The target is a DUF2969 domain-containing protein from Limosilactobacillus, or possibly one domain of it. Its site combines a strand near the N-terminus with a helix and tail near the C-terminus.

Target sequence: MSKKDKKVEVSVKDIERHNQPVQQIFIGDRLIGEVVTDNERFKAMLISNQSEFYVRSQEEGLEIVLQQYHLHQH

Starting minibinder, 94 residues: LDIEFERNGIRTRITLGENDNGEPVVFVFITVNRPTSDREARRLVREGERQGREVVRELGYRVKEIIILYVRDDSGTLVIFVLIIMPANEPLNQ

Predicted starting complex, target first:
């Protein structure tokens, strides 16, 4: 039984683009996704395949970016 | 599978997915809506791992890999994400 757990550093950076708040999500220095706020709606986007997910909150966007990144990682 | 519960301001959500290699993946999301010390965060990671391993056992799989993600902003809001990967086509009791 391996006791070696892999720890992954995740960070977020809040920016503004075209007057819209954007939360950028990084693993290390690599941008993996973004959650864009538009008219009180949220759109999560995965950088690797440009998938988009409409979500109800910024937190839900973060969760889906992390989930989708790890489901489609090689 | 989608399990949600909340206790003492700590929200836990457990879901099941499948990656591109056909491997089942259990996700344990833990969200704390208050500042949390590093010691409490480590305790929550252990609890999330325990909960995730229980789900894996109940599904009849074995654990291949555990990945832990730890997100904290400047306000101290914490999201813990425990990711348990199971081997494709190799249930626990094989």

The binder's fourth strand pairs with the backbone of target Lys6 and Val8, while its sheet covers the target helix from Glu59 to Leu71. However plausible, all structures and binding effects here are computed rather than measured. Each variant applies swaps to the working design, the best binder so far, and is compared with it.

## T31R + Y70V

T31R + Y70V outperforms the start in silico and becomes the working design. On the third strand, Arg31 replaces threonine's hydrogen bond to target Glu59 with packing and a salt bridge. Binder position 70 only grazes target Val8 and Val10 either way, so the charge pairing is the likelier cause.

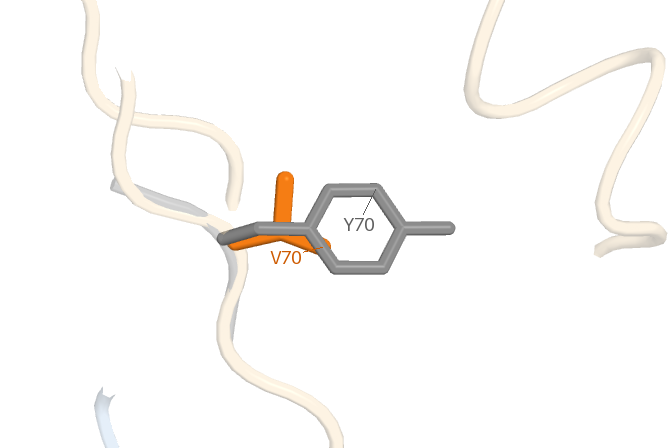
Y70V, old side chain gray and new orange, with no target residue (blue in other close-ups) near enough to draw. Throughout, dashed lines are the polar contacts of just the one model drawn; some don't hold up in repeat predictions, and the text doesn't count them.

## F27D + E65M

F27D + E65M underperforms severely in silico and is dropped. The variant cannot be placed reliably on the target. Binder Phe27 had covered target Gln67 and Leu71, whereas Glu65 was peripheral, so exchanging the ring for a charge is the main suspect.

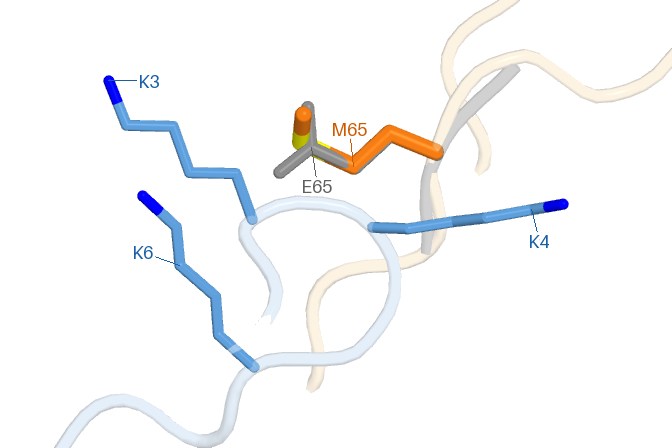
E65M overlaid on the earlier pose, beside target Lys3, Lys4 and Lys6.

## G17E + D74S

With G17E + D74S, the binder outperforms the working design in silico, and both swaps stay. Glu17, on the second strand, rests against target Leu71, which glycine scarcely reached. That added packing may explain the gain, since binder loop position 74 makes no lasting contact.

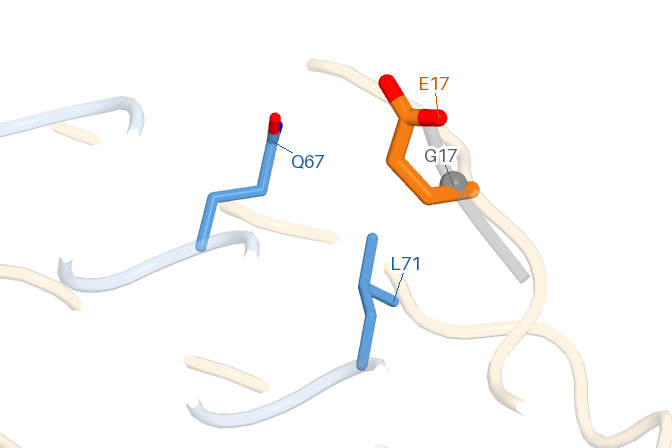
G17E with target Gln67 and Leu71.

## T15Q

T15Q ties in silico and is not kept. The longer side chain hydrogen-bonds to target Gln67, which threonine only brushed, but this may merely replace a bond to water.

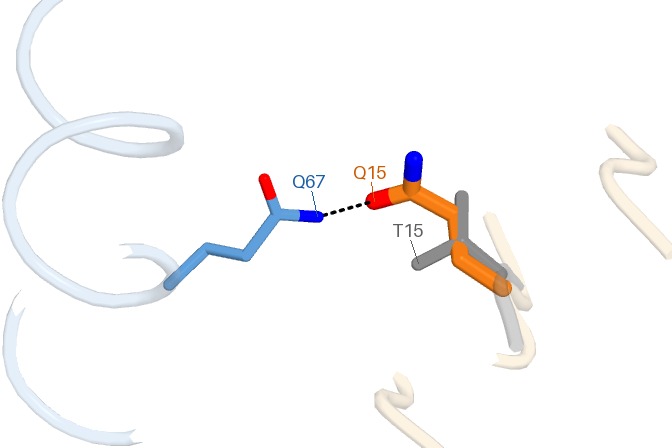
T15Q beside target Gln67.

## E49K + D73T + V79I

E49K + D73T + V79I outperforms by a wide margin in silico and is carried forward. On the binder's helix, Lys49 turns a like-charge approach to target Asp5 into a salt bridge. Thr73 settles against target Val12, while position 79 loses its contact with target Leu62. Charge matching and new packing could both contribute, and no swap is isolated.

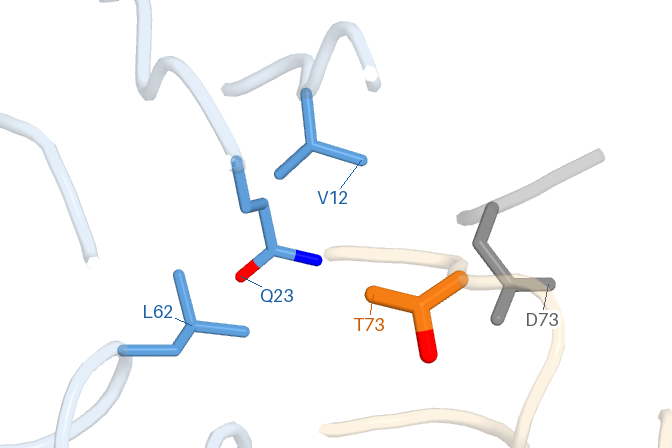
D73T among target Val12, Gln23 and Leu62.

## L78I + V82E

L78I + V82E underperforms heavily in silico. On the fifth strand, Ile78 keeps leucine's contacts and adds target Glu59. Glu82 gains a hydrogen bond to target His70, but binder Val25 and Ile67 lose packing. A charge may be costly where valine sat.

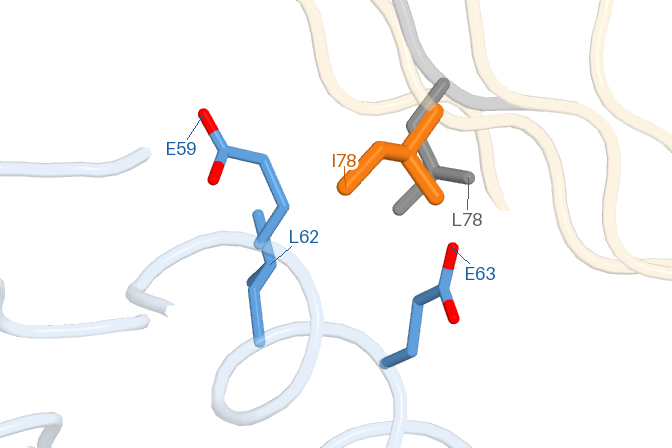
L78I facing target Glu59, Leu62 and Glu63.

## N19M + I68Q

N19M + I68Q matches the working design in silico without replacing it. Met19 meets target Leu71 as asparagine did. Gln68 adds contact with target Lys7 and preserves the strand pairing, whose backbone hydrogen bonds need no particular side chain.

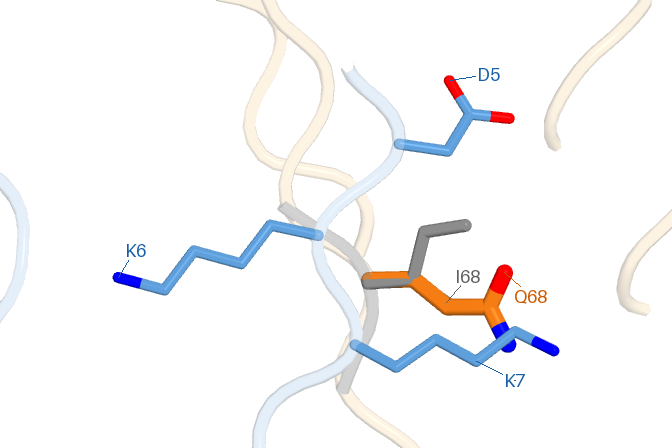
I68Q alongside target Asp5, Lys6 and Lys7.

## F29L + V82N

The F29L + V82N variant greatly underperforms in silico. Leu29 still reaches target Glu63 but loses Gln67, and Asn82 hydrogen-bonds to target His70 while packing on target Leu71 and Val8 thins. A polar residue at binder position 82 again accompanies a large loss, though the missing ring may share the blame.

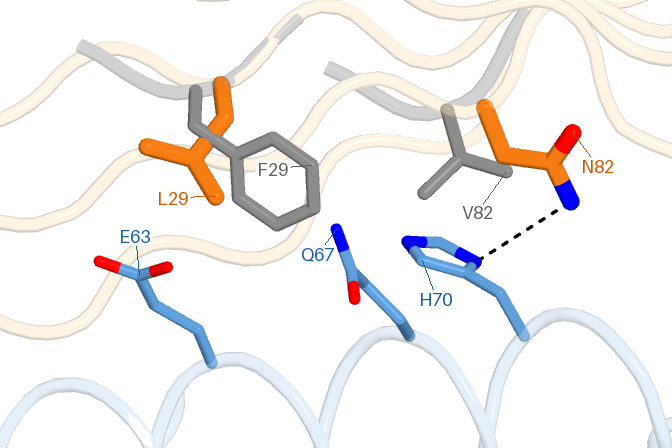
F29L + V82N with target Glu63, Gln67 and His70.

## K49E + P91L

K49E + P91L underperforms in silico. Glu49 gives up the salt bridge and puts a negative charge back beside target Asp5. Repulsion is a plausible cause, but removing the binder's loop proline could matter even without a steady target contact.

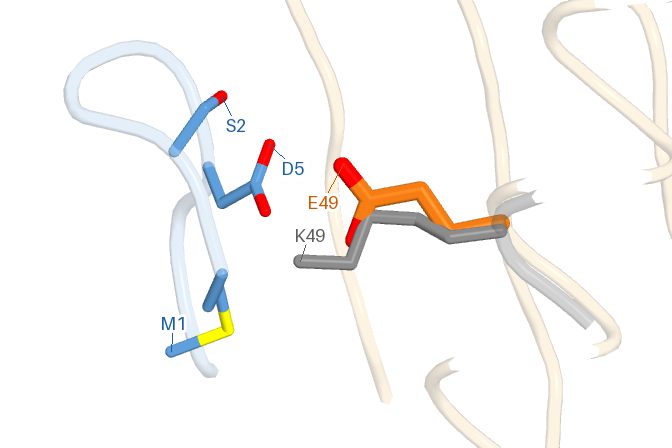
K49E near target Met1, Ser2 and Asp5.

## E65T + L69V

E65T + L69V comes out level in silico and is set aside. Thr65 gains packing against target Lys6, while the shorter Val69 holds target Val8 and Val10 but loses His70. These fourth-strand changes may be minor or may cancel.

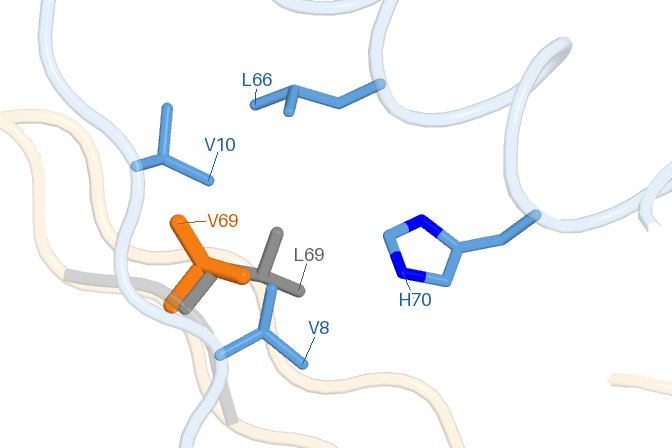
L69V with target Val8, Val10, Leu66 and His70.

## I68E + V71W

In silico, I68E + V71W underperforms by a large margin. Glu68 retains the strand pairing but brings like charge near target Asp5, which the tolerated glutamine did not. Trp71 spreads from target Val10 to Val12 and Leu62, and binder Thr73 loses its packing. Repulsion, crowding or both could be responsible.

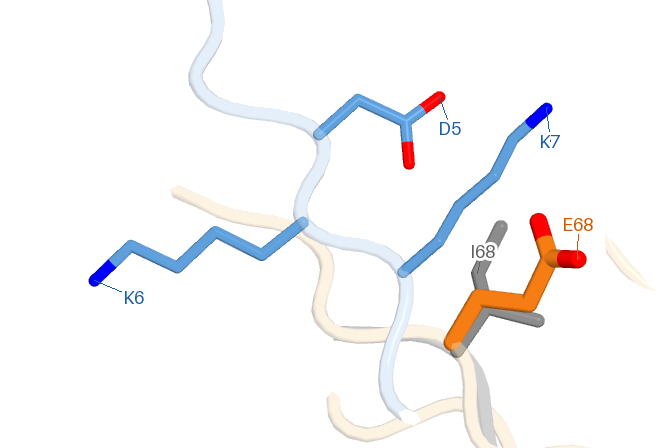
I68E next to target Asp5, Lys6 and Lys7.

## I67T + V70T

I67T + V70T makes little difference in silico and is not adopted. Thr67 keeps target Lys6 and Val8 but releases His70, and binder position 70 stays marginal. Threonine is beta-branched like the residues it replaces, which probably preserves the strand.

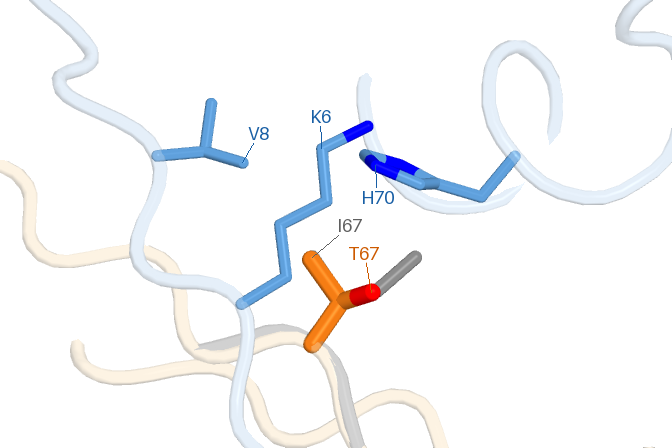
I67T with target Lys6, Val8 and His70.

## F29W

F29W alone underperforms in silico. Tryptophan lies against target Glu63 and Gln67 just as phenylalanine did, but binder Leu78 loses contact with target Glu63. The larger ring may disturb nearby packing without gaining a partner.

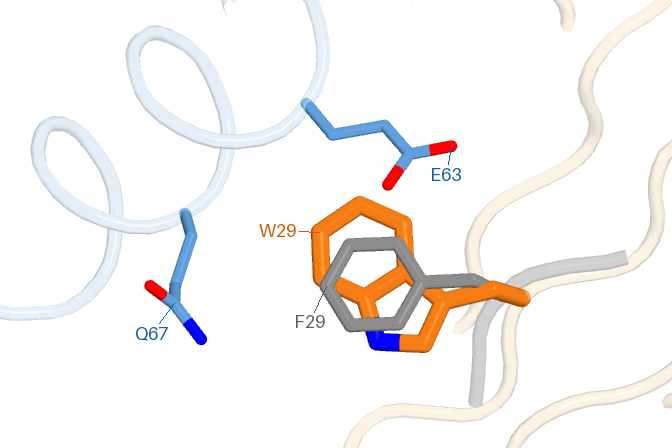
F29W against target Glu63 and Gln67.

## F81I

F81I outperforms in silico and joins the working design. Binder Phe81 had lost steady contact with target Leu66 after earlier swaps. Isoleucine restores it, and binder Leu69 now reaches the same residue, suggesting that a compact branched side chain fits this hydrophobic patch better.

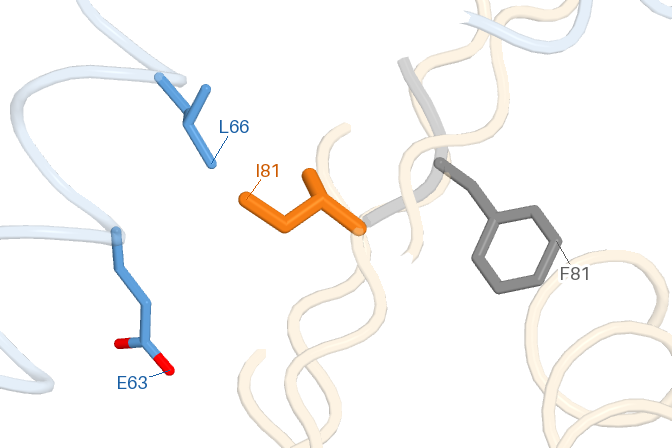
F81I with target Glu63 and Leu66.

## F27Y + R31K

F27Y + R31K underperforms sharply in silico. Tyr27 keeps the ring's packing and adds a hydrogen bond to the backbone of target Gln67. Arg31 had been lying against target Glu59 and pairing with Glu63, whereas lysine only skims Glu59. Binder Arg11 also loses its salt bridge to target Glu63, so weaker pairing with this acidic patch is a likely cause.

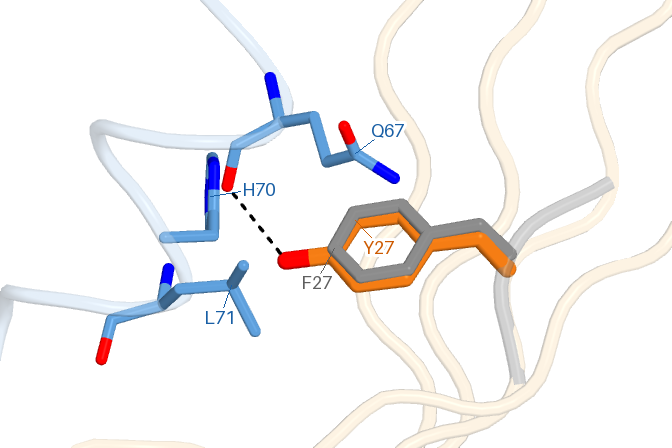
F27Y beside target Gln67, His70 and Leu71.

## E17L + L69F

E17L + L69F draws even in silico, leaving the working design unchanged. Leu17 trades a hydrogen bond to target Gln67 for packing and still covers target Leu71. Phe69 retains target Val8, Val10 and Leu66 but loses His70. Both positions seem to allow some variety.

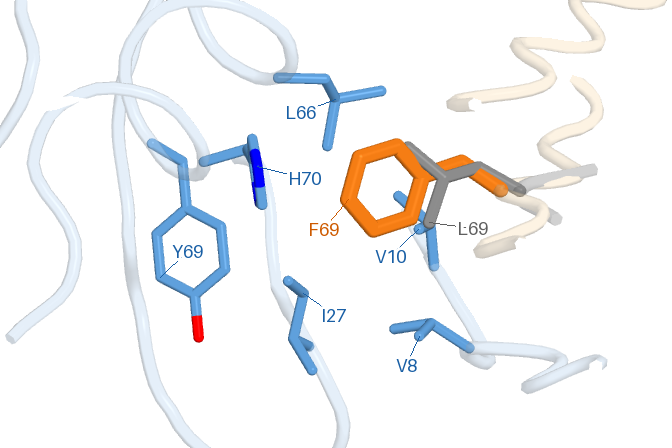
L69F amid target residues including Val8, Val10, Leu66 and His70.

## T15I

T15I has no clear effect in silico and is left out. Isoleucine, like threonine, hardly reaches target Gln67, consistent with a peripheral position.

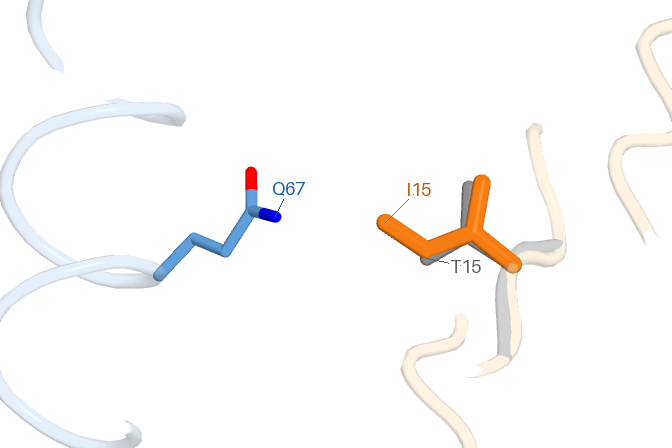
T15I near target Gln67.

## K49E + T77V

K49E + T77V is on a par with the working design in silico and is not retained. Glu49 again forfeits the salt bridge to target Asp5, and Val77 touches target Glu59 without threonine's hydrogen bond. The contacts do not explain the tie, which cautions against treating Lys49 as essential.

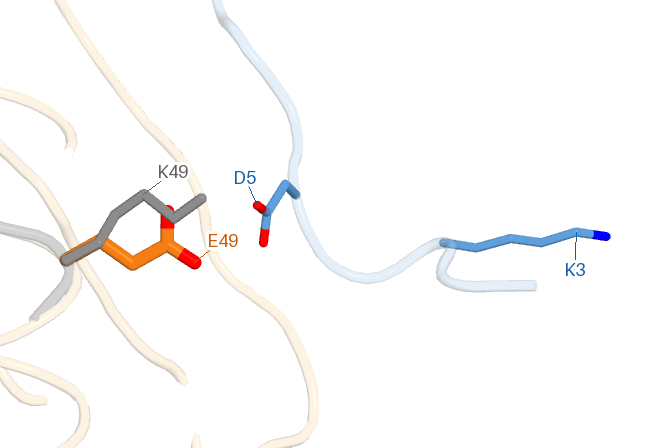
K49E with target Lys3 and Asp5.

## E17D + F27Y

E17D + F27Y ties in silico and is not taken up. Asp17 keeps glutamate's contacts with target Gln67 and Leu71, and Tyr27 again bonds to the target backbone. Tolerance of tyrosine here points to R31K as the likelier source of the earlier loss.

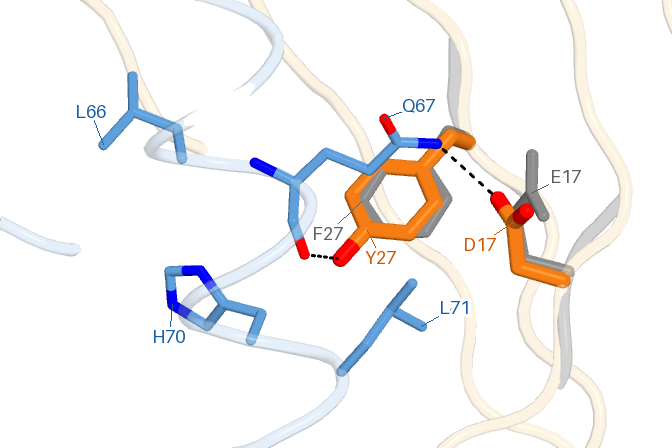
E17D + F27Y with target Leu66, Gln67, His70 and Leu71.

## What the predictions favor

The best design carries G17E + T31R + E49K + Y70V + D73T + D74S + V79I + F81I. It far outperforms the start in silico, with a confidently predicted interface.

Final sequence: LDIEFERNGIRTRITLEENDNGEPVVFVFIRVNRPTSDREARRLVREGKRQGREVVRELGYRVKEIIILVVRTSSGTLIIIVLIIMPANEPLNQ

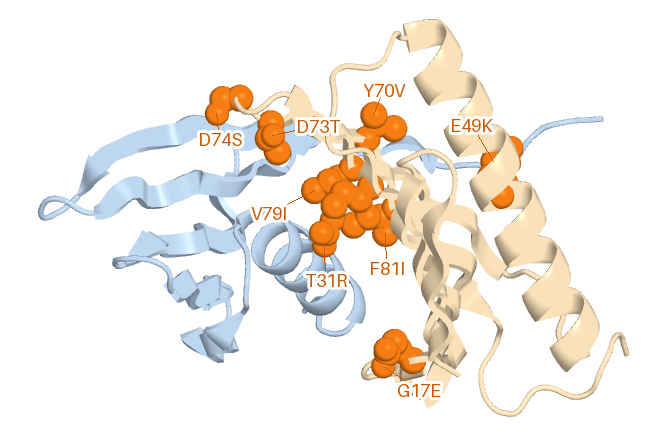
The final complex, target pale blue and binder pale orange, with side chains changed from the start as orange spheres.

The predictions favor a binder that pairs the backbone of positions 66 and 68 with target Lys6 and Val8, then covers target Val8, Val10 and Leu66 with hydrophobic side chains at 69, 71 and 81. Isoleucine is preferred to phenylalanine at 81, the only gain traced to a single swap.

Along the target helix, they favor phenylalanine or tyrosine at binder position 27, phenylalanine at 29, and a side chain at 17 that reaches target Leu71. Arginine at 31 appears to suit target Glu59 and Glu63, while support for lysine at 49, opposite target Asp5, is mixed.

Tryptophan at binder position 29 is disfavored. On the evidence of paired swaps only, it also seems best to avoid polar residues at 82, acids at 27 or 68, leucine at 29, lysine at 31 and tryptophan at 71. An extra hydrogen bond alone does not reliably improve predicted binding.